The target was Immunity protein 51 from Actinomycetes, possibly a single domain of it, and the binder was a nanobody. Residues are numbered sequentially along each chain. Nothing was assayed, so all structures and effects on binding are model predictions.

Target: MPFLVVERDQFVARFPASPADDLEQLEDQDFYVTLTGGPTYYATVMTLGAIDAALRRWAVTGEAAGGRYFFTTDLVITPRPGLTAMIDAIEGLVREGEIGGACQVIPDPT

Starting design: QVQLQESGGGLVQAGGSLRLSCAASGRNSDFGAMAWFRQTPGKEREFVAAIDDSGRMKLYADSVKGRLTISRGNAKNTVSLQMNVLKPDDTAVYYCAAGDRLSYDKYDYWGQGTQVTVSS

The starting design lay along a target strand, with framework residues Y60 and D62 hydrogen-bonded backbone to backbone with target V5 and F3. Binder D62 and K65 formed salt bridges with target R14 and E7, and binder F47 rested on target L4. In CDR2, M57 and L59 covered a largely hydrophobic patch, while R56 reached an acidic helix. In CDR3, R101 and Y104 met the loop spanning target P19 to E24.

## Trial 1

L59->W + K106->S replaced a leucine packed against target L4, F15 and L83 and a lysine that grazed P19. Predicted affinity fell sharply relative to the running best, still the starting design. No reliable binding mode emerged, possibly because tryptophan was too bulky for the site.

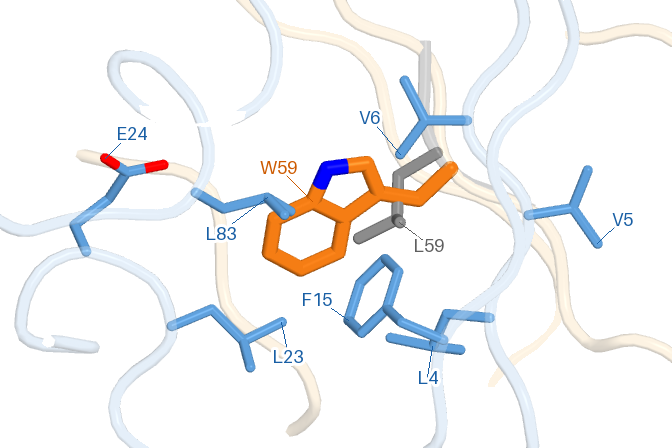
L59->W near target L4, F15 and L83, with the old side chain gray, the new one orange and target residues blue. Each close-up shows one of several predicted models, with close polar atoms joined by dashes; the text goes by what most predictions agree on, which may be fewer bonds.

## Trial 2

R56->N + L59->Y + Y104->N altered the same leucine, the arginine paired with target D88 and E91, and the tyrosine lying on P2, L4 and P19. The variant was flagged for a large predicted loss of affinity. It could not be placed with confidence, plausibly because it gave up both charge pairing and nonpolar contact.

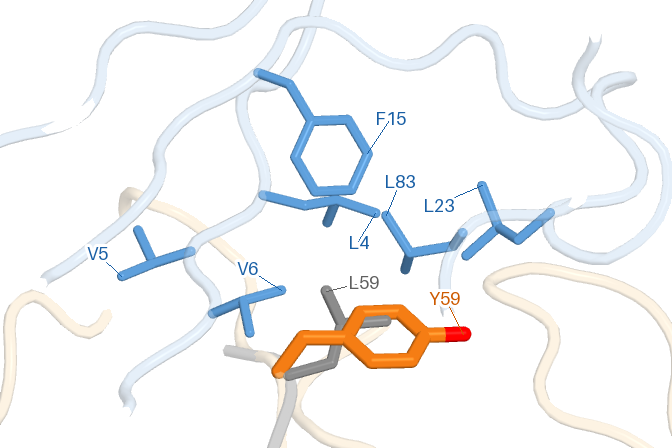
L59->Y near target L4, F15 and L83.

## Trial 3

R56->W + K58->E again replaced the salt-bridging arginine, along with a lysine that skimmed target V5, V6 and E7. The modelled effect was to reduce binding greatly. The binder's position was uncertain, and the shift toward negative charge probably suited this acidic surface poorly.

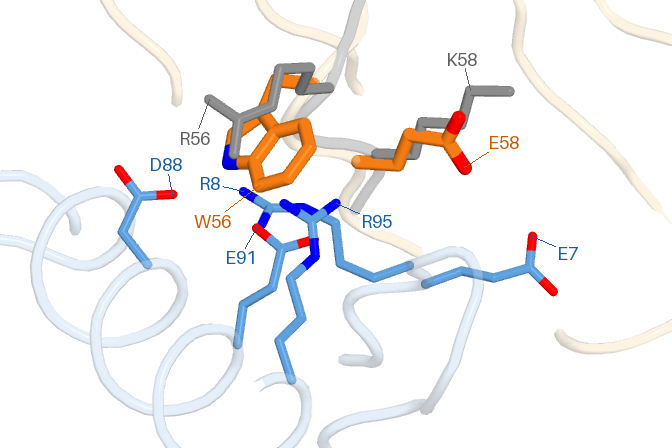
R56->W + K58->E, overlaid on the earlier pose, near target E7, R8, D88 and E91.

## Trial 4

M57->R + K58->I changed that lysine and the methionine nestled against target V6, L83, T84 and I87. The variant was expected to bind far more weakly than the running best. No dependable complex was obtained, perhaps because arginine brought charge into a hydrophobic patch.

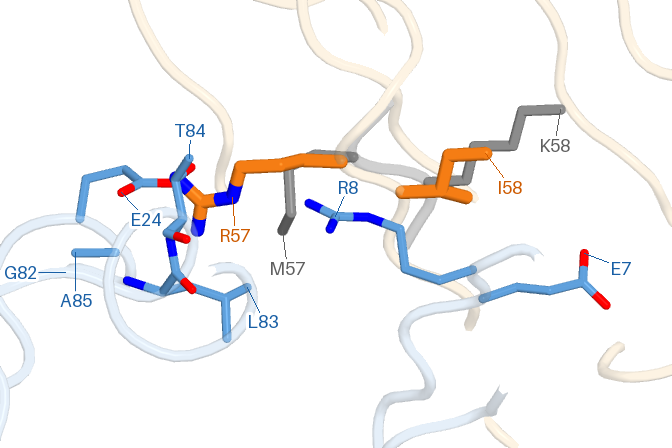
M57->R + K58->I, overlaid on the earlier pose, near target E7, L83 and T84.

## Trial 5

R56->E + M57->W + K58->N replaced the consecutive residues facing target D88 and E91, the hydrophobic patch and the strand. The prediction was that the binder may well bind far less avidly. Its placement was unresolved; glutamate could have repelled the acidic helix, and tryptophan could have crowded the patch.

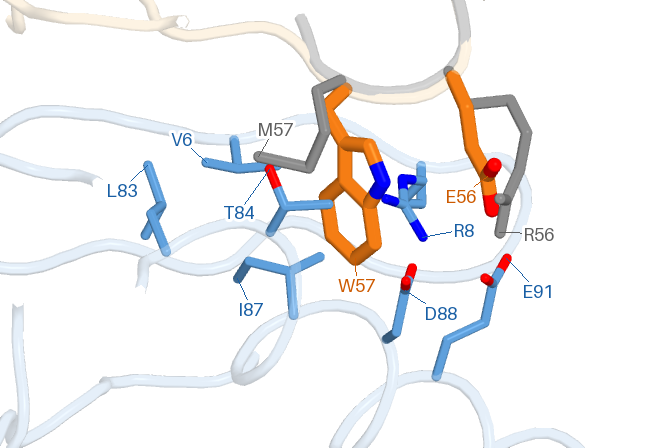
R56->E + M57->W, overlaid on the earlier pose, near target V6, I87, D88 and E91.

## Trial 6

L59->V + L102->N changed the leucine on target L4, F15 and L83 and another that lightly contacted L23, E24 and T84. When these were made, computed binding went down steeply. No convincing pose remained, and valine may have been too short to fill the site. None of the replacements so far was retained.

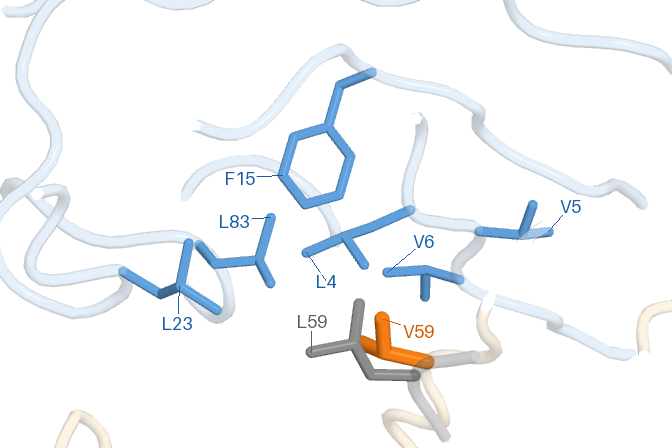
L59->V, overlaid on the earlier pose, near target L4, F15 and L83.

## Trial 7

R101->N + Y104->R replaced an arginine that paired with target D22 and lay against E24, and the tyrosine on P2, L4 and P19. Predicted affinity rose, and the variant became the running best. N101 only brushed E24, while R104 kept the P2 and P19 contacts and hydrogen-bonded to the A17 backbone. That bond may have helped, though the replacements were not separated. The D22 salt bridge appeared dispensable.

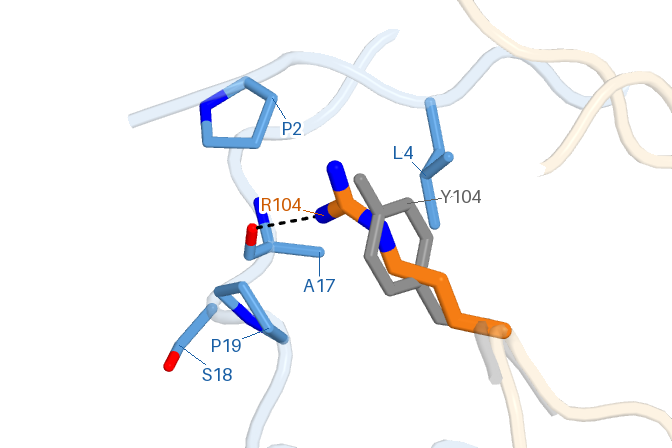
Y104->R near target P2, A17 and P19.

## Trial 8

K58->R + D105->N changed a lysine whose backbone now bonded to that of target E7, and an aspartate at the edge of P19. The variant was flagged for higher predicted affinity, and both replacements were carried forward. R58 kept its backbone pairing and made a further hydrogen bond to the E7 backbone, while N105 bonded to the P19 backbone. These bonds, or the removal of negative charge near an acidic loop, could account for the gain.

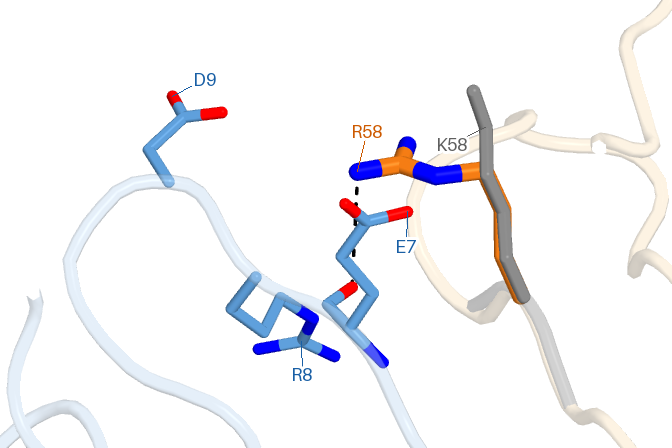
K58->R near target E7, R8 and D9.

## Trial 9

L59->F + N101->Q + S103->R altered the leucine, now resting on target L4 and F15, and residues marginally touching E24 and L23, respectively. Their modelled effect was a severe reduction in binding. The complex was poorly defined, consistent with a poor fit for aromatic rings at position 59.

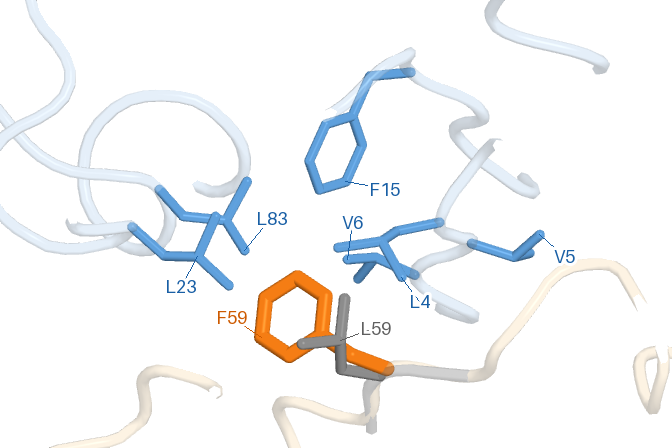
L59->F, overlaid on the earlier pose, near target L4, F15 and L83.

## Trial 10

M57->L + R104->Y replaced the methionine on target V6, L83, T84 and I87 and the arginine bonded to A17. Much weaker binding was expected than for the running best. L57 lost contact with L83, and Y104 returned to P2, L4 and P19 without the A17 bond. Either loss may have contributed.

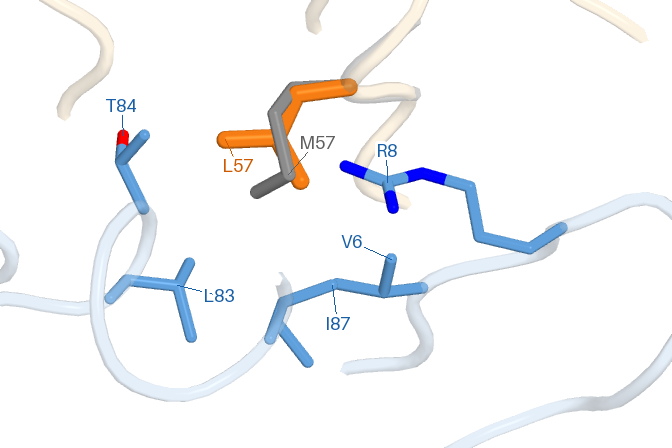
M57->L near target V6, L83, T84 and I87.

## Trial 11

M57->L + G99->S combined the same replacement at the hydrophobic patch with one at a glycine that had no persistent target contact. By prediction, the binder may well have bound much less avidly. No trustworthy pose was found, leaving the cause unclear.

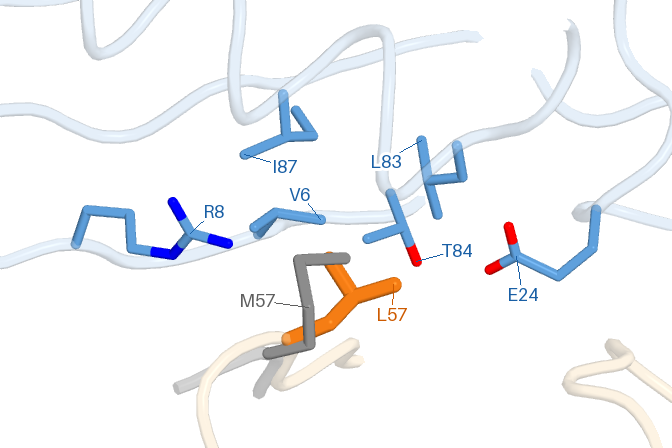
M57->L near target V6, L83, T84 and I87.

## Trial 12

R56->P + R104->K replaced the arginine engaging target D88 and the R8 backbone, and the arginine bonded to A17. With these made, computed binding dropped a long way. K104 preserved the A17 bond and lay against P19, whereas P56 merely grazed R8. Position 56 was the likelier cause, since proline offers neither a charge nor a backbone NH.

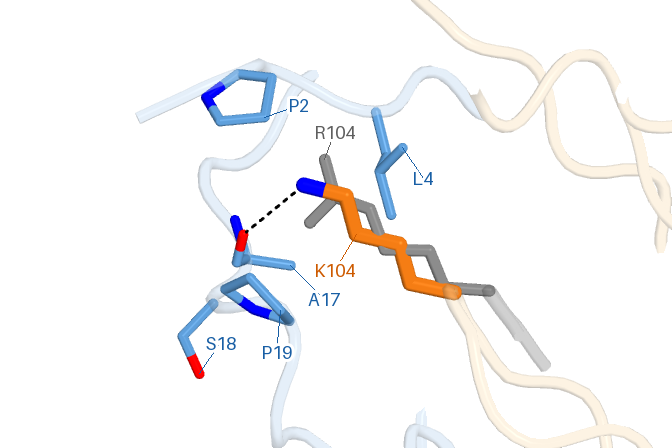
R104->K near target A17, S18 and P19.

## Trial 13

M57->L + N101->E changed the methionine in the patch and the asparagine brushing target E24. Predicted affinity fell far below that of the running best. L57 kept all of methionine's partners, but E101 lay against E24 and close to D22, suggesting charge repulsion.

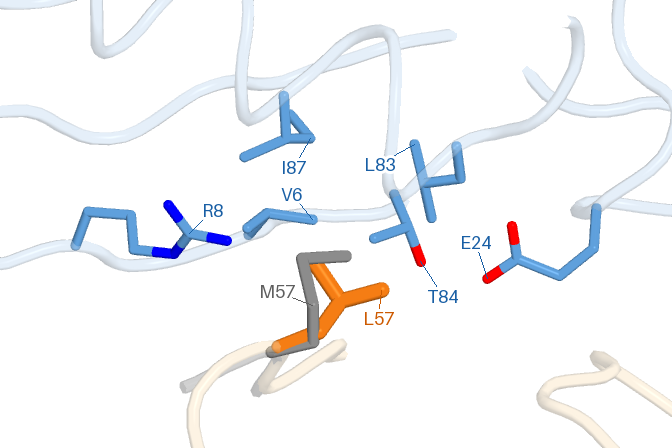
M57->L near target V6, L83, T84 and I87.

## Trial 14

M57->L + L102->F + S103->V altered the methionine again, with a leucine skimming target L23 and E24 and a serine skimming L23. The variant was flagged for much lower predicted affinity. With no reliable placement, the contacts offered no explanation.

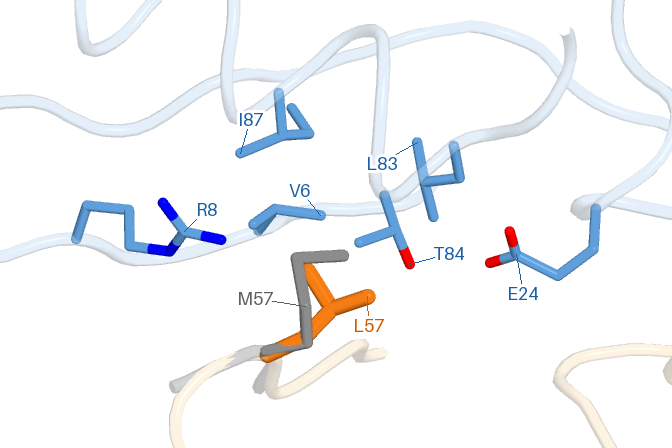
M57->L near target V6, E24, L83 and T84.

## Trial 15

L59->A + R104->Q replaced the leucine on target L4 and F15 and the arginine bonded to A17. The modelled effect was to weaken binding greatly. No well-supported pose resulted, and alanine probably left the hydrophobic site underfilled.

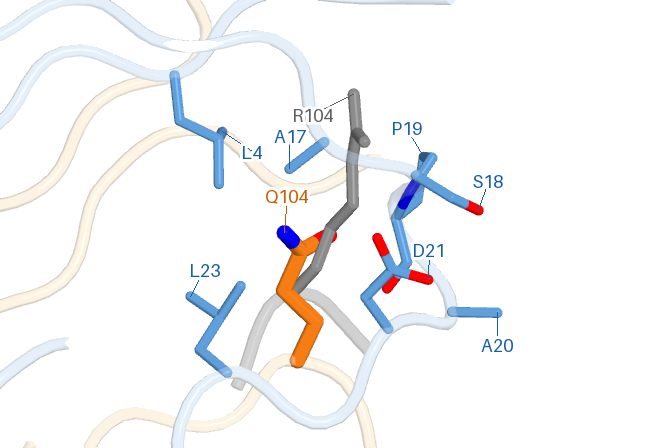
R104->Q near target L4, A17 and P19.

## Trial 16

R56->Y + L59->E changed the arginine paired with target D88 and the leucine on L4 and F15. The variant was expected to bind far more weakly. Its position was indeterminate, plausibly because it lost a salt bridge and put a carboxylate among nonpolar residues. The trial 8 design remained the running best.

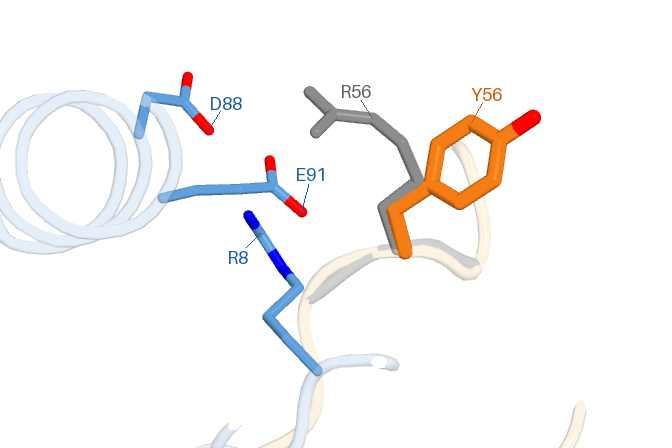
R56->Y, overlaid on the earlier pose, near target R8, D88 and E91.

## Trial 17

M57->L + G99->S + R104->Y replaced the methionine in the patch, the non-contacting glycine and the arginine bonded to target A17. The prediction was that the binder may well bind more avidly, and it became the running best. L57 covered V6, L83 and T84, and Y104 now lay on L23 and E24. Binder F47, L102 and N105 gained packing against target P19, E24 and A20, respectively.

S99 had no lasting target contact, yet trial 10 differed only in lacking it, and trial 11 only in lacking Y104. Both therefore seemed necessary in this background, perhaps because serine reshaped CDR3 so that tyrosine could reach a different site.

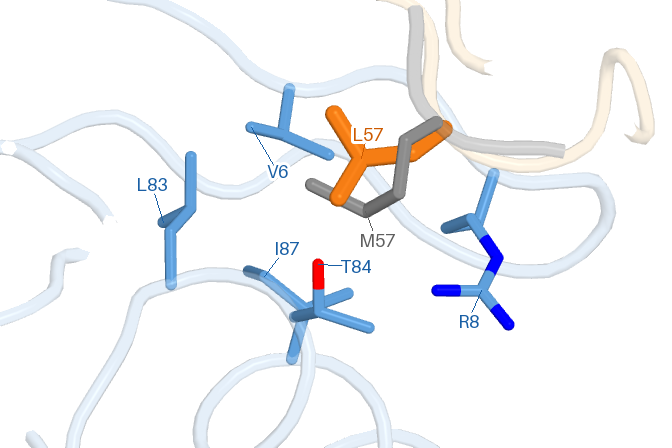
M57->L near target V6, L83 and T84.

## Trial 18

L59->I + Y104->H + N105->Y changed the leucine on target L4 and F15, the tyrosine on L23 and E24, and the asparagine that lay along A20 to D22, bonding to the A20 and D21 backbone. When these were made, computed binding went down heavily, and the variant was dropped. The pose shifted: I59 touched L4 and L83, H104 had no stable contact, and Y105 only grazed P19. Binder R56 lost its salt bridge to E91, R58 its backbone bond to E7, and L102 its contact with E24. A weakened hold on the loop may have unsettled the wider interface.

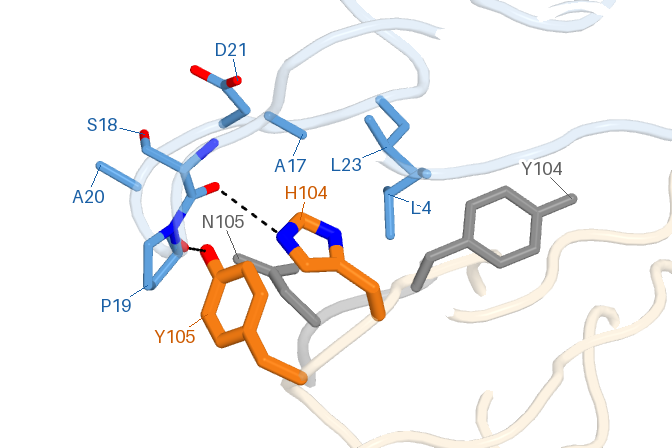
Y104->H + N105->Y, with the old binder overlaid on the new pose, near target P19, A20, D21 and L23.

## Final design and target preferences

The best design overall came from trial 17 and carried M57->L + K58->R + G99->S + R101->N + D105->N, with Y104 restored. Its interface was modelled with confidence, and it was predicted to bind far better than the starting design.

Final design: QVQLQESGGGLVQAGGSLRLSCAASGRNSDFGAMAWFRQTPGKEREFVAAIDDSGRLRLYADSVKGRLTISRGNAKNTVSLQMNVLKPDDTAVYYCAASDNLSYNKYDYWGQGTQVTVSS

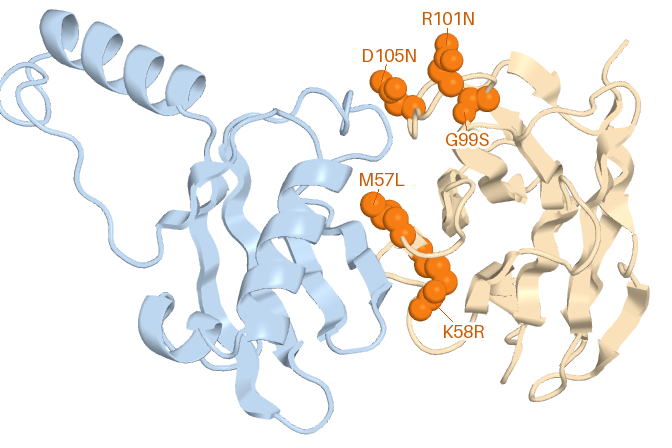
The whole final complex, with the target pale blue, the binder pale orange and side chains differing from the start as orange spheres.

The predictions favored a binder that paired its backbone with target F3, V5 and E7 through positions 62, 60 and 58, with a basic side chain at 58 and D62 facing target R14. They favored arginine at 56 for target D88 and E91, and medium-sized aliphatic side chains for the hydrophobic patch: leucine at 59, and methionine or leucine at 57. Leucine at 57 was favored only alongside S99 and Y104. At the acidic target loop, they favored neutral residues, with N105 bonding to the backbone and L102 and Y104 providing packing.

The predictions disfavored acidic residues near target E7, D22, E24, D88 and E91, and bulky or charged ones in the hydrophobic patch. Every variant that replaced R56 or L59 was predicted to bind far worse, although each also carried other replacements, so the cost of any single one remained an inference.